# A minibinder at the surface of UreE

The starting design is a 68-residue minibinder that rests against strands and neighboring loops of its target, the urease accessory protein UreE from Gammaproteobacteria. Every structure and binding effect described here is a computational prediction, not a measurement.

Target sequence: MIRLVHKHHDGAVQINATAVLDFDARQKSRQRIVLDSGGAAGVVLARGTTLSDGDVLTDADRLFFVRIVAAAESLSYVHCVDRLLLNRICYHLGNRHVPLQVHADAVAYRHDHVLDAMVTGLGGRPQFCQCAFHPEPGAYDQHGHGHGHGHGHEHEHEHEHEHEHEHAAAPLPDGSLTRAHG

Starting binder: QSEEETEAAIAYLRAKMAERAKRFKGPPEALYFYLKHQYSGEAERLGLSEEQVEAILEEQKKKYEAAQ

This is the structural model for those sequences.
């Protein structure tokens, strides 16, 4: 089984296979994936590494290249040009810790009848679709941090948790924190 | 950017949007905004104007409507 251990960043390469992964799978830095060629590969990246649509992964010898393709998922897509209404929708969805894809004129979330009813009650119009899902990363993830569900599941609920510690004191680079995803 | 480079960029983006649309299900209006959001960064890097991108998006929406 081929082991994919690097993200490739340097120019165009010939892609040997693709792997179609939904958002939850793209959060995993270590996993077995299925290739469009029918074979399997192991993803073995640094803990906390996530995958994005279009990423190219390769093996240690850089002989085999796999492109990641975001899978279509069941989403509710809410187009809204009323800025205040869209802000309110984002606020209430965020208050429920919903992974949320955010655009200047729209939001999307995993299709959910309860969330659809809430959004409709606020004045939005959710539309069901099957399309790729790219939720907003956590506020600290934009600085290159971990998440996904590598190990460190942190079963200790209640979390003496990650939330406050990781956020509060982010010291300078040498002591920088690995962030939880949002 | 030459006219030839622009036409190549349009053809490239059209093909990418068409391939992405094959995996989409939903109302044509949602497809339009989904493709717009999916490819706006790439369209900018390719040097395409908003009008050029909107034309491709409308083309994709119409093809999708006809196939429903």
């Amino acid at each position: 089984m081929i082991r994919l251990v690097h993200k490739h960043h340097d120019g165009a390469v010939q892609i040997n296979a693709t792997a179609v992964l939904d958002f939850d799978a793209r959060q995993k830095s270590r996993q077995r994936i299925v290739l469009d060629s029918g074979g399997a590969a192991g993803v073995v990246l640094a803990r906390g590494t996530t995958l994005s649509d279009g990423d190219v992964l390769t093996d240690a010898d850089r002989l085999f290249f796999v492109r990641i393709v975001a899978a279509a998922e069941s989403l509710s897509y809410v187009h809204c040009v009323d800025r205040l209404l869209l802000n309110r929708i984002c606020y209430h969805l965020g208050n429920r810790h919903v992974p949320l894809q955010v655009h200047a004129d729209a939001v999307a979330y995993r299709h959910d009848h309860v969330l659809d009813a809430m959004v409709t009650g606020l004045g939005g119009r959710p539309q069901f679709c099957q399309c790729a899902f790219h939720p907003e990363p956590g506020a600290y993830d934009q600085h290159g941090h971990g998440h996904g569900h590598g190990h460190g599941h942190e079963h200790e609920h209640e979390h003496e948790h990650e939330h406050e510690h990781e956020h509060a004191a982010a010291p300078l680079p040498d002591g920088s924190l690995t962030r939880a995803h949002g | 950017q030459s006219e030839e480079e622009t036409e190549a960029a349009i053809a490239y983006l059209r093909a990418k949007m068409a391939e992405r649309a094959k995996r989409f299900k939903g109302p044509p209006e949602a497809l339009y905004f989904y493709l717009k959001h999916q490819y706006s960064g790439e369209a900018e890097r390719l040097g395409l104007s908003e009008e050029q991108v909107e034309a491709i998006l409308e083309e994709q929406k119409k093809k999708y409507e006809a196939a429903q």

The binder's first helix supplies Arg20, which forms a salt bridge with target Asp53. The following loop lays Phe24, Lys25 and Pro27 along the target strand running from Gln127 to Cys131. Helix 2 then contributes Phe33, Tyr34, Lys36, His37 and Gln38. Each step mutates the best design so far, called the baseline, and is judged against it. Only favored mutations carry forward.

## The loop and the helices on either side

Step 1, P27S, is disfavored by the calculation. In the binder's loop, Pro27 rests against target Gln127, whereas serine hydrogen-bonds to it. An exposed hydrogen bond competes with water, so it may not make up for losing proline's rigidity and packing.

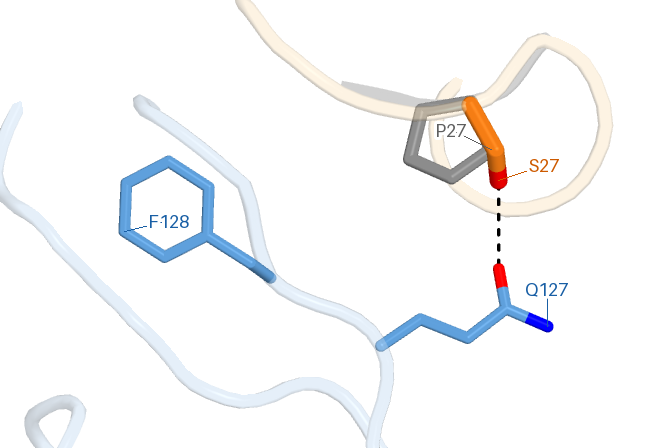
P27S beside target Gln127 and Phe128, with the old side chain gray, the new one orange and target residues blue. In every panel, a dashed line is a polar contact in that particular model; some don't hold up in repeat predictions, and the text doesn't count them.

In step 2, H37F+Q38H is strongly disfavored. On helix 2, binder His37 hydrogen-bonds to target Tyr77 and Asp105 while nestling against Tyr77 and His103, and binder Gln38 hydrogen-bonds to target Asp53. The mutant cannot be placed reliably. Phenylalanine lacks histidine's hydrogen-bonding nitrogens, a plausible cause, but either mutation could be responsible.

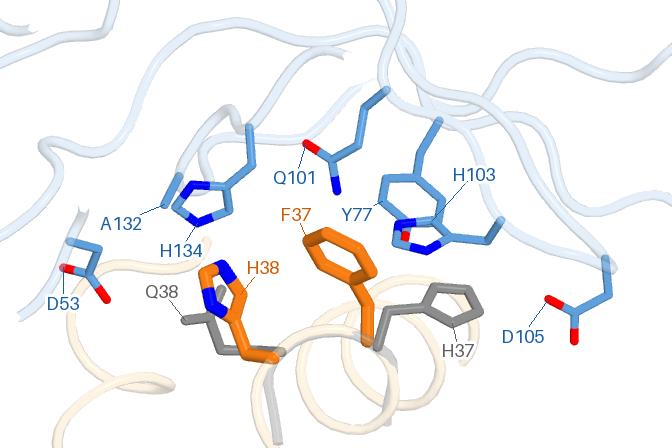
H37F+Q38H laid onto the baseline pose, near target Asp53, Tyr77 and Asp105.

The calculation also strongly disfavors F33R in step 3. Binder Phe33 lies against target His79, and with arginine there, no dependable binding arrangement emerges. A charged group is probably ill suited to this packing site.

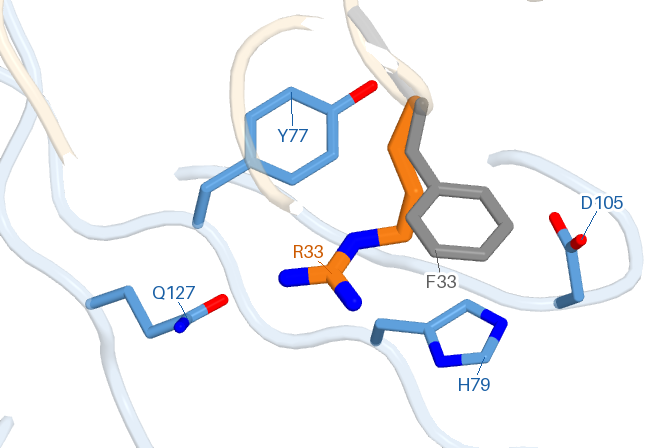
F33R laid onto the baseline pose, near target Tyr77 and His79.

Step 4 brings R20L+Y34R, which is strongly disfavored. Leucine cannot keep binder Arg20's salt bridge to target Asp53. Binder Tyr34, meanwhile, gives up the side chain that covers target Cys131 and Ala132 and hydrogen-bonds to the Ala132 backbone. The mutant's placement is uncertain, and the two losses cannot be separated.

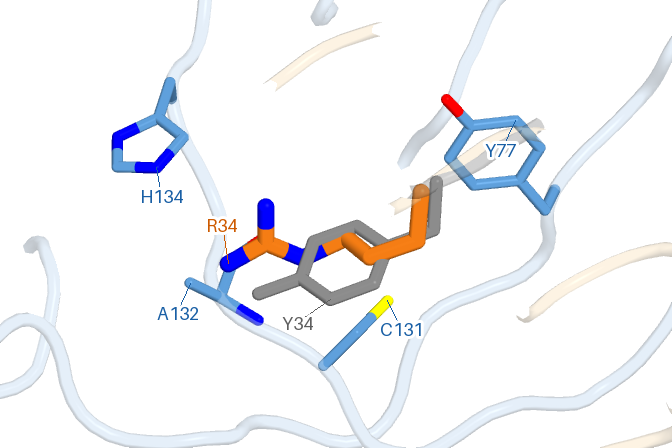
Y34R laid onto the baseline pose, near target Cys131 and Ala132.

R23Q+H37Y, step 5, is strongly disfavored as well. Arg23 on binder helix 1 only grazes target Val69, Ala72 and Gln130, while binder His37 is closely engaged. No trustworthy pose results. Tyrosine may be too large for the histidine site, although this pair does not isolate its effect.

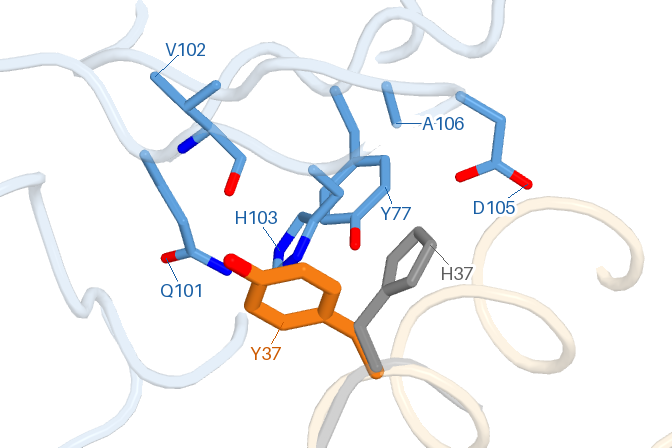
H37Y laid onto the baseline pose, near target Tyr77, His103 and Asp105.

## Along the target's strands

In step 6, the calculation favors K25F+S40K, which becomes the baseline. Binder Phe25 keeps lysine's packing and backbone-to-backbone hydrogen bond with target Gln130, and adds contact with target Phe128 as the pose shifts. Position 40 on helix 2 has no persistent target contact before or after. The aromatic pairing is the likelier explanation, though neither mutation is tested alone.

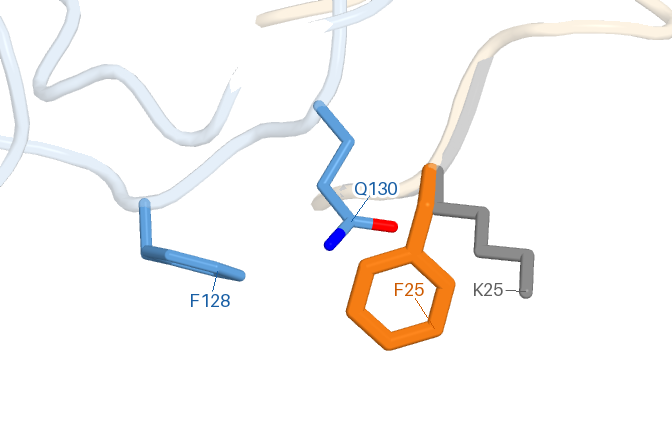
K25F near target Phe128 and Gln130, with the old binder laid onto the new pose.

Step 7, R23Q+F33L, is favored, and both mutations join the baseline. The pose shifts again. Binder Gln23 remains peripheral, adding a faint touch on target Ala70, while Leu33 keeps the contact with target His79 and also reaches Tyr77. Leucine may fit this surface better than a flat ring, but the credit cannot be divided. The acceptance of R23Q here points toward H37Y as the trouble in step 5.

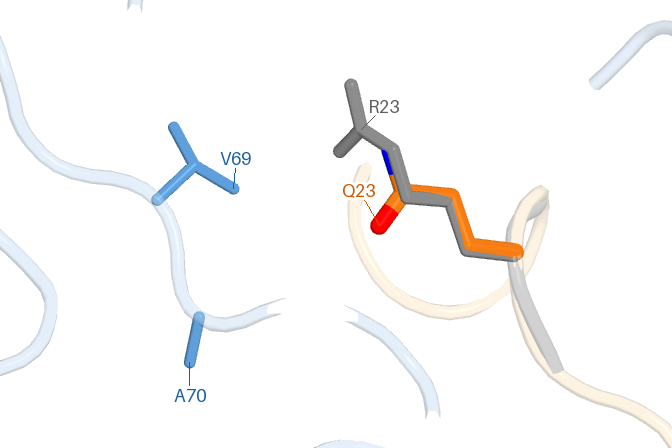
R23Q near target Val69 and Ala70, with the old binder laid onto the new pose.

## Binder His37 and Tyr34 on helix 2

H37S, alone in step 8, is strongly disfavored. The binder no longer finds a well-defined position. Serine can hydrogen-bond, but it is probably too short to link target Tyr77 and Asp105 or to reach His103 as histidine does.

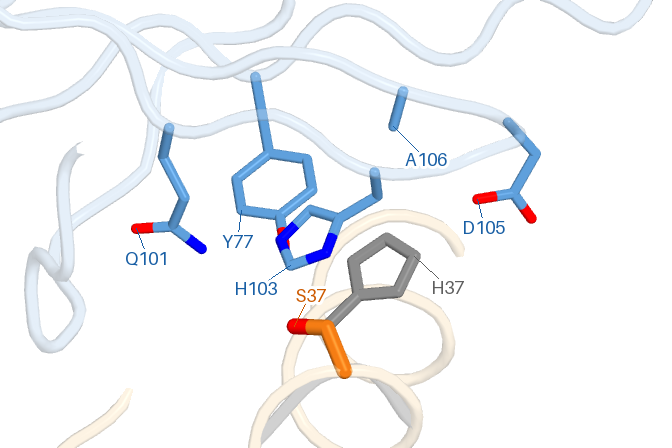
H37S laid onto the baseline pose, near target Tyr77, His103 and Asp105.

Step 9 combines R20Y+H37N, and the calculation strongly disfavors it. The binder loses both the charge that pairs with target Asp53 and the ring beside target Tyr77 and His103. With the resulting pose unreliable, either loss or both may matter.

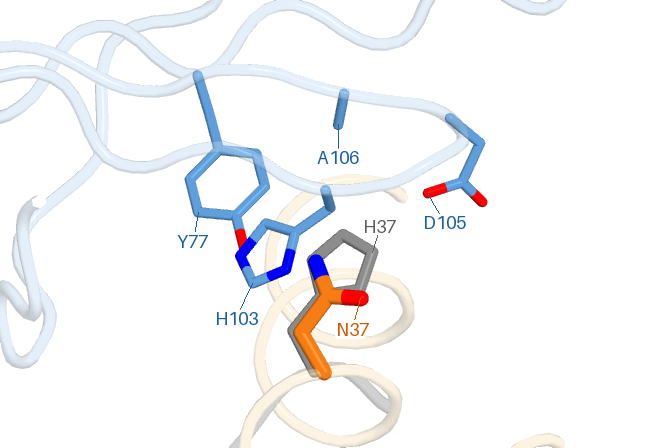
H37N laid onto the baseline pose, beside target Tyr77, His103 and Asp105.

In step 10, H37Q is strongly disfavored, again leaving the placement unresolved. Glutamine offers a hydrogen-bond donor and acceptor at roughly histidine's reach, so polarity alone seems insufficient. The site appears to need the ring's shape too.

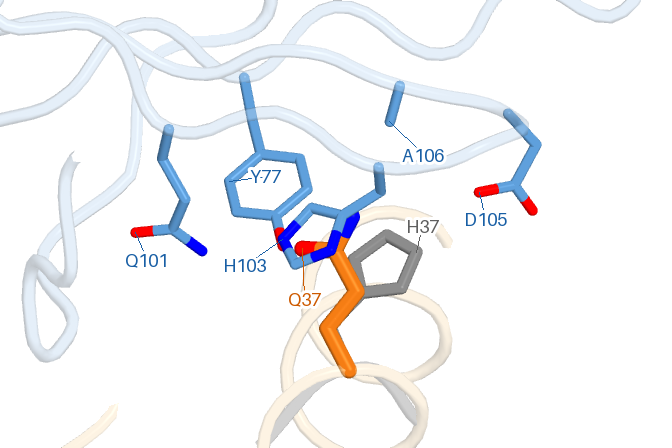
H37Q laid onto the baseline pose, among target Tyr77, His103 and Asp105.

The calculation strongly disfavors step 11, Y34E. Binder Glu34 still hydrogen-bonds to the backbone of target Ala132, but tyrosine's packing against Cys131 and Ala132 disappears and the binder sits differently. This suggests that the ring matters beyond the hydrogen bond, and that a charge is unwelcome on this largely nonpolar patch.

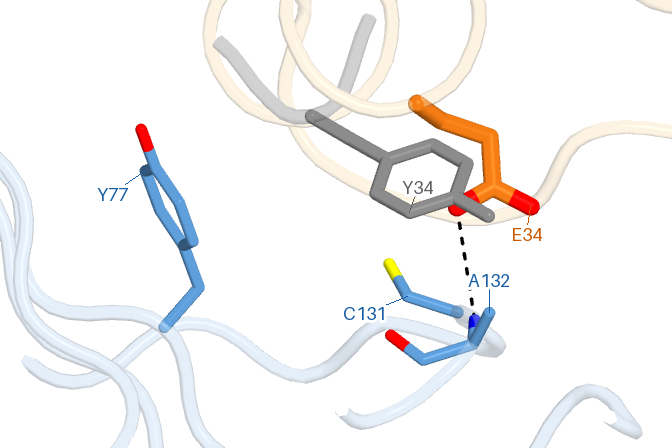
Y34E with target Tyr77, Cys131 and Ala132.

## Helix 2 opposite target Gln127 and Asp105

Step 12, A30V, is favored and enters the baseline. Binder Ala30 merely brushes target Gln127, whereas valine fits against Tyr77, Gln127 and Cys129. Neighboring binder Glu29 also gains a hydrogen bond to target Gln127. Valine's branched side chain likely fills space that alanine leaves empty.

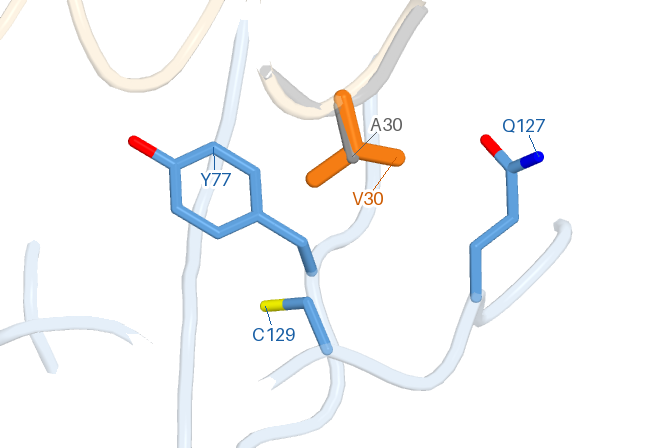
A30V near target Tyr77, Gln127 and Cys129, with the old binder laid onto the new pose.

The calculation is indifferent to K36R in step 13, so binder Lys36 stays. Both side chains form a salt bridge with target Asp105, suggesting that either positive group serves.

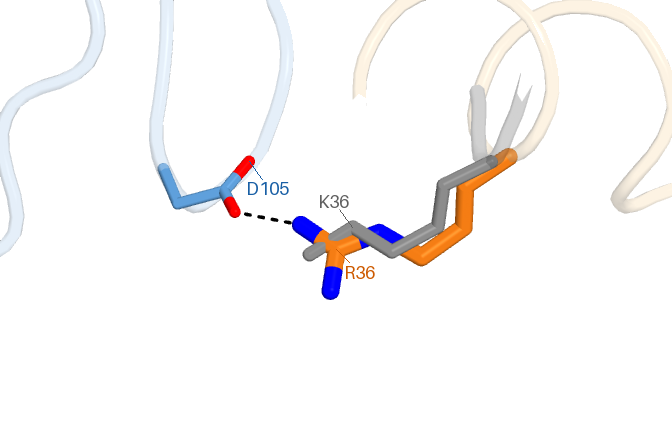
K36R with target Asp105.

## Helix 1, the loop and the start of helix 2

In step 14, Q23H+F24S is disfavored. Binder position 23 stays in slight contact with target Ala72 and Gln130 but loses Ala70. In the loop, Phe24 covers target Cys129 and Cys131, while serine only skims Gln130 and Cys131. Lost hydrophobic packing is the probable cause, though it is not isolated.

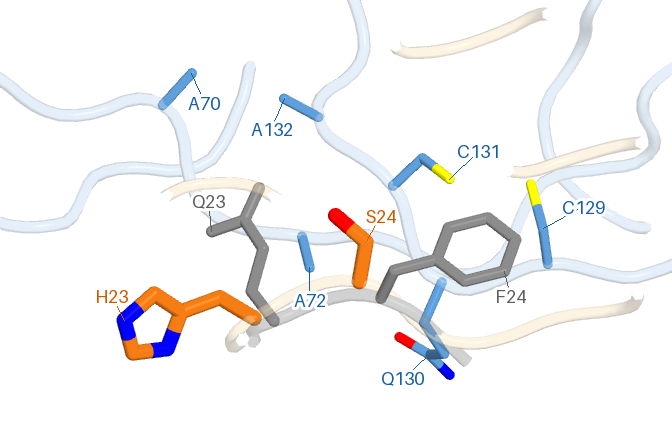
Q23H+F24S with target Ala72, Cys129, Gln130 and Cys131.

Y12H, step 15, comes out neutral and is not kept. Neither residue at this helix 1 position makes lasting contact with the target, which is consistent with the lack of effect.

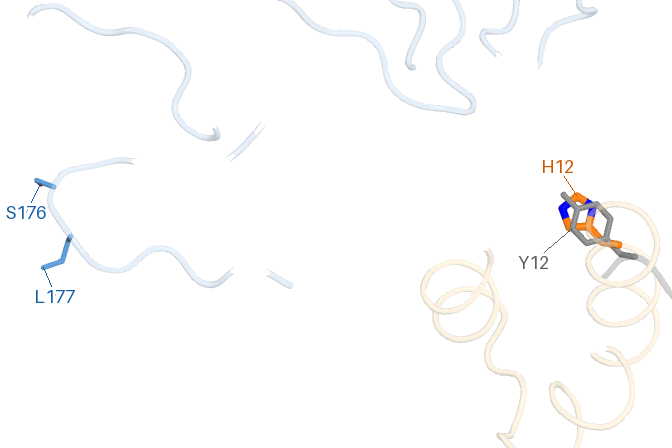
Y12H with target Ser176 and Leu177.

Step 16, E29Q+V30A, is strongly disfavored by the calculation. Binder Gln29 loses glutamate's hydrogen bond to target Gln127, and Ala30 scarcely reaches target Gln127 and Cys129. Binder Leu33 picks up contact with target Tyr77, evidently without compensating. Step 12 supports a cost for removing valine, but the share due to E29Q is unknown.

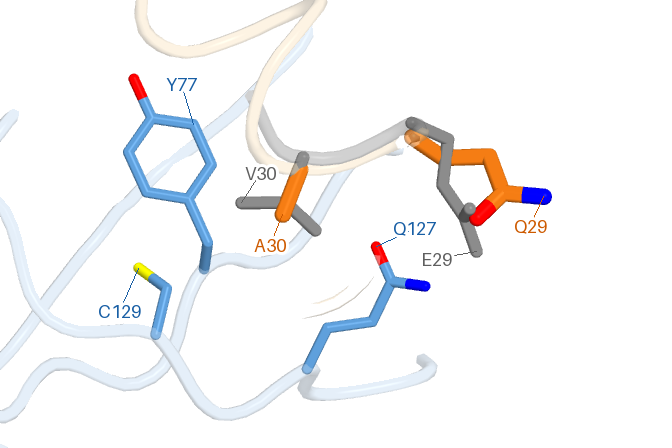
E29Q+V30A with target Tyr77, Gln127 and Cys129.

Q23M+K40R, in step 17, is neither favored nor disfavored, and the baseline stands. As the pose shifts, binder Met23 settles against target Val69 and Ala71, replacing glutamine's glancing contacts, while position 40 still has no regular partner. The contacts do not explain why the added packing brings no gain.

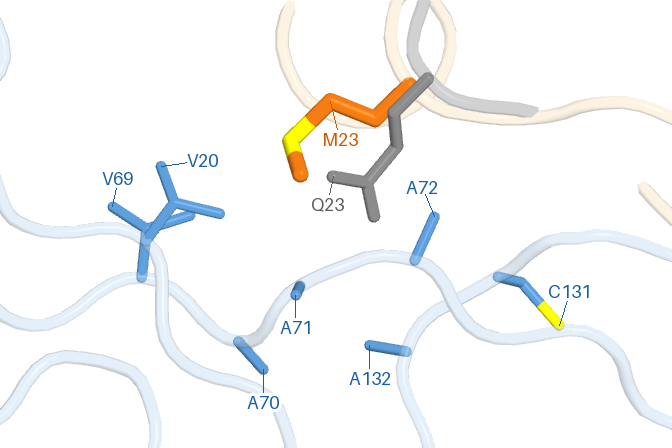
Q23M with target Val69, Ala70, Ala71 and Ala72.

## The whole interface

The best design overall is the baseline from step 12, carrying R23Q+K25F+A30V+F33L+S40K. The calculation strongly favors it over the start and predicts its interface with confidence.

Final binder: QSEEETEAAIAYLRAKMAERAKQFFGPPEVLYLYLKHQYKGEAERLGLSEEQVEAILEEQKKKYEAAQ

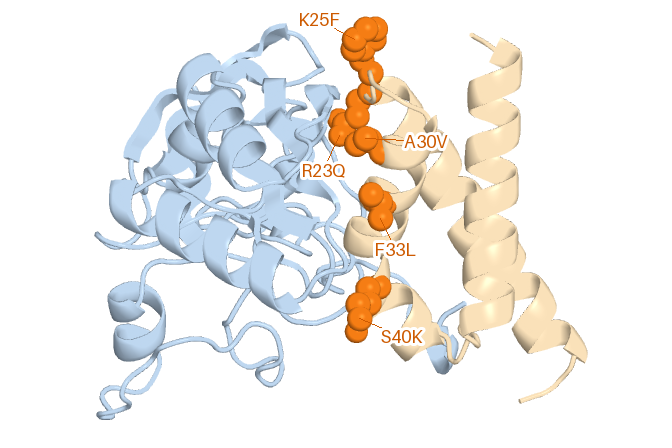
The final complex, with the target pale blue, the binder pale orange and side chains that differ from the start as orange spheres.

## What UreE wants from a binder

The predictions favor histidine at binder position 37, where it combines ring packing with hydrogen bonds to target Tyr77 and Asp105, and tyrosine at 34, over target Cys131 and Ala132. Lysine or arginine at 36 can pair with target Asp105. The best design also keeps Arg20 opposite target Asp53, Glu29 bonded to target Gln127, and Gln38, now bonded to target His134, although none of these is mutated alone.

Along the target's strands, the predictions favor nonpolar binder side chains: phenylalanine at 24 over the cysteines and at 25 beside Phe128, proline at 27, valine at 30 and leucine at 33. The evidence for Phe24, Phe25 and Leu33 comes from paired mutations. Binder positions 12, 23 and 40 appear more tolerant.

For predicted binding, the changes to avoid are replacing binder His37, putting arginine at 33 or a charge at 34, and trading the packing at 24, 27 or 30 for a small side chain, even one that offers a hydrogen bond.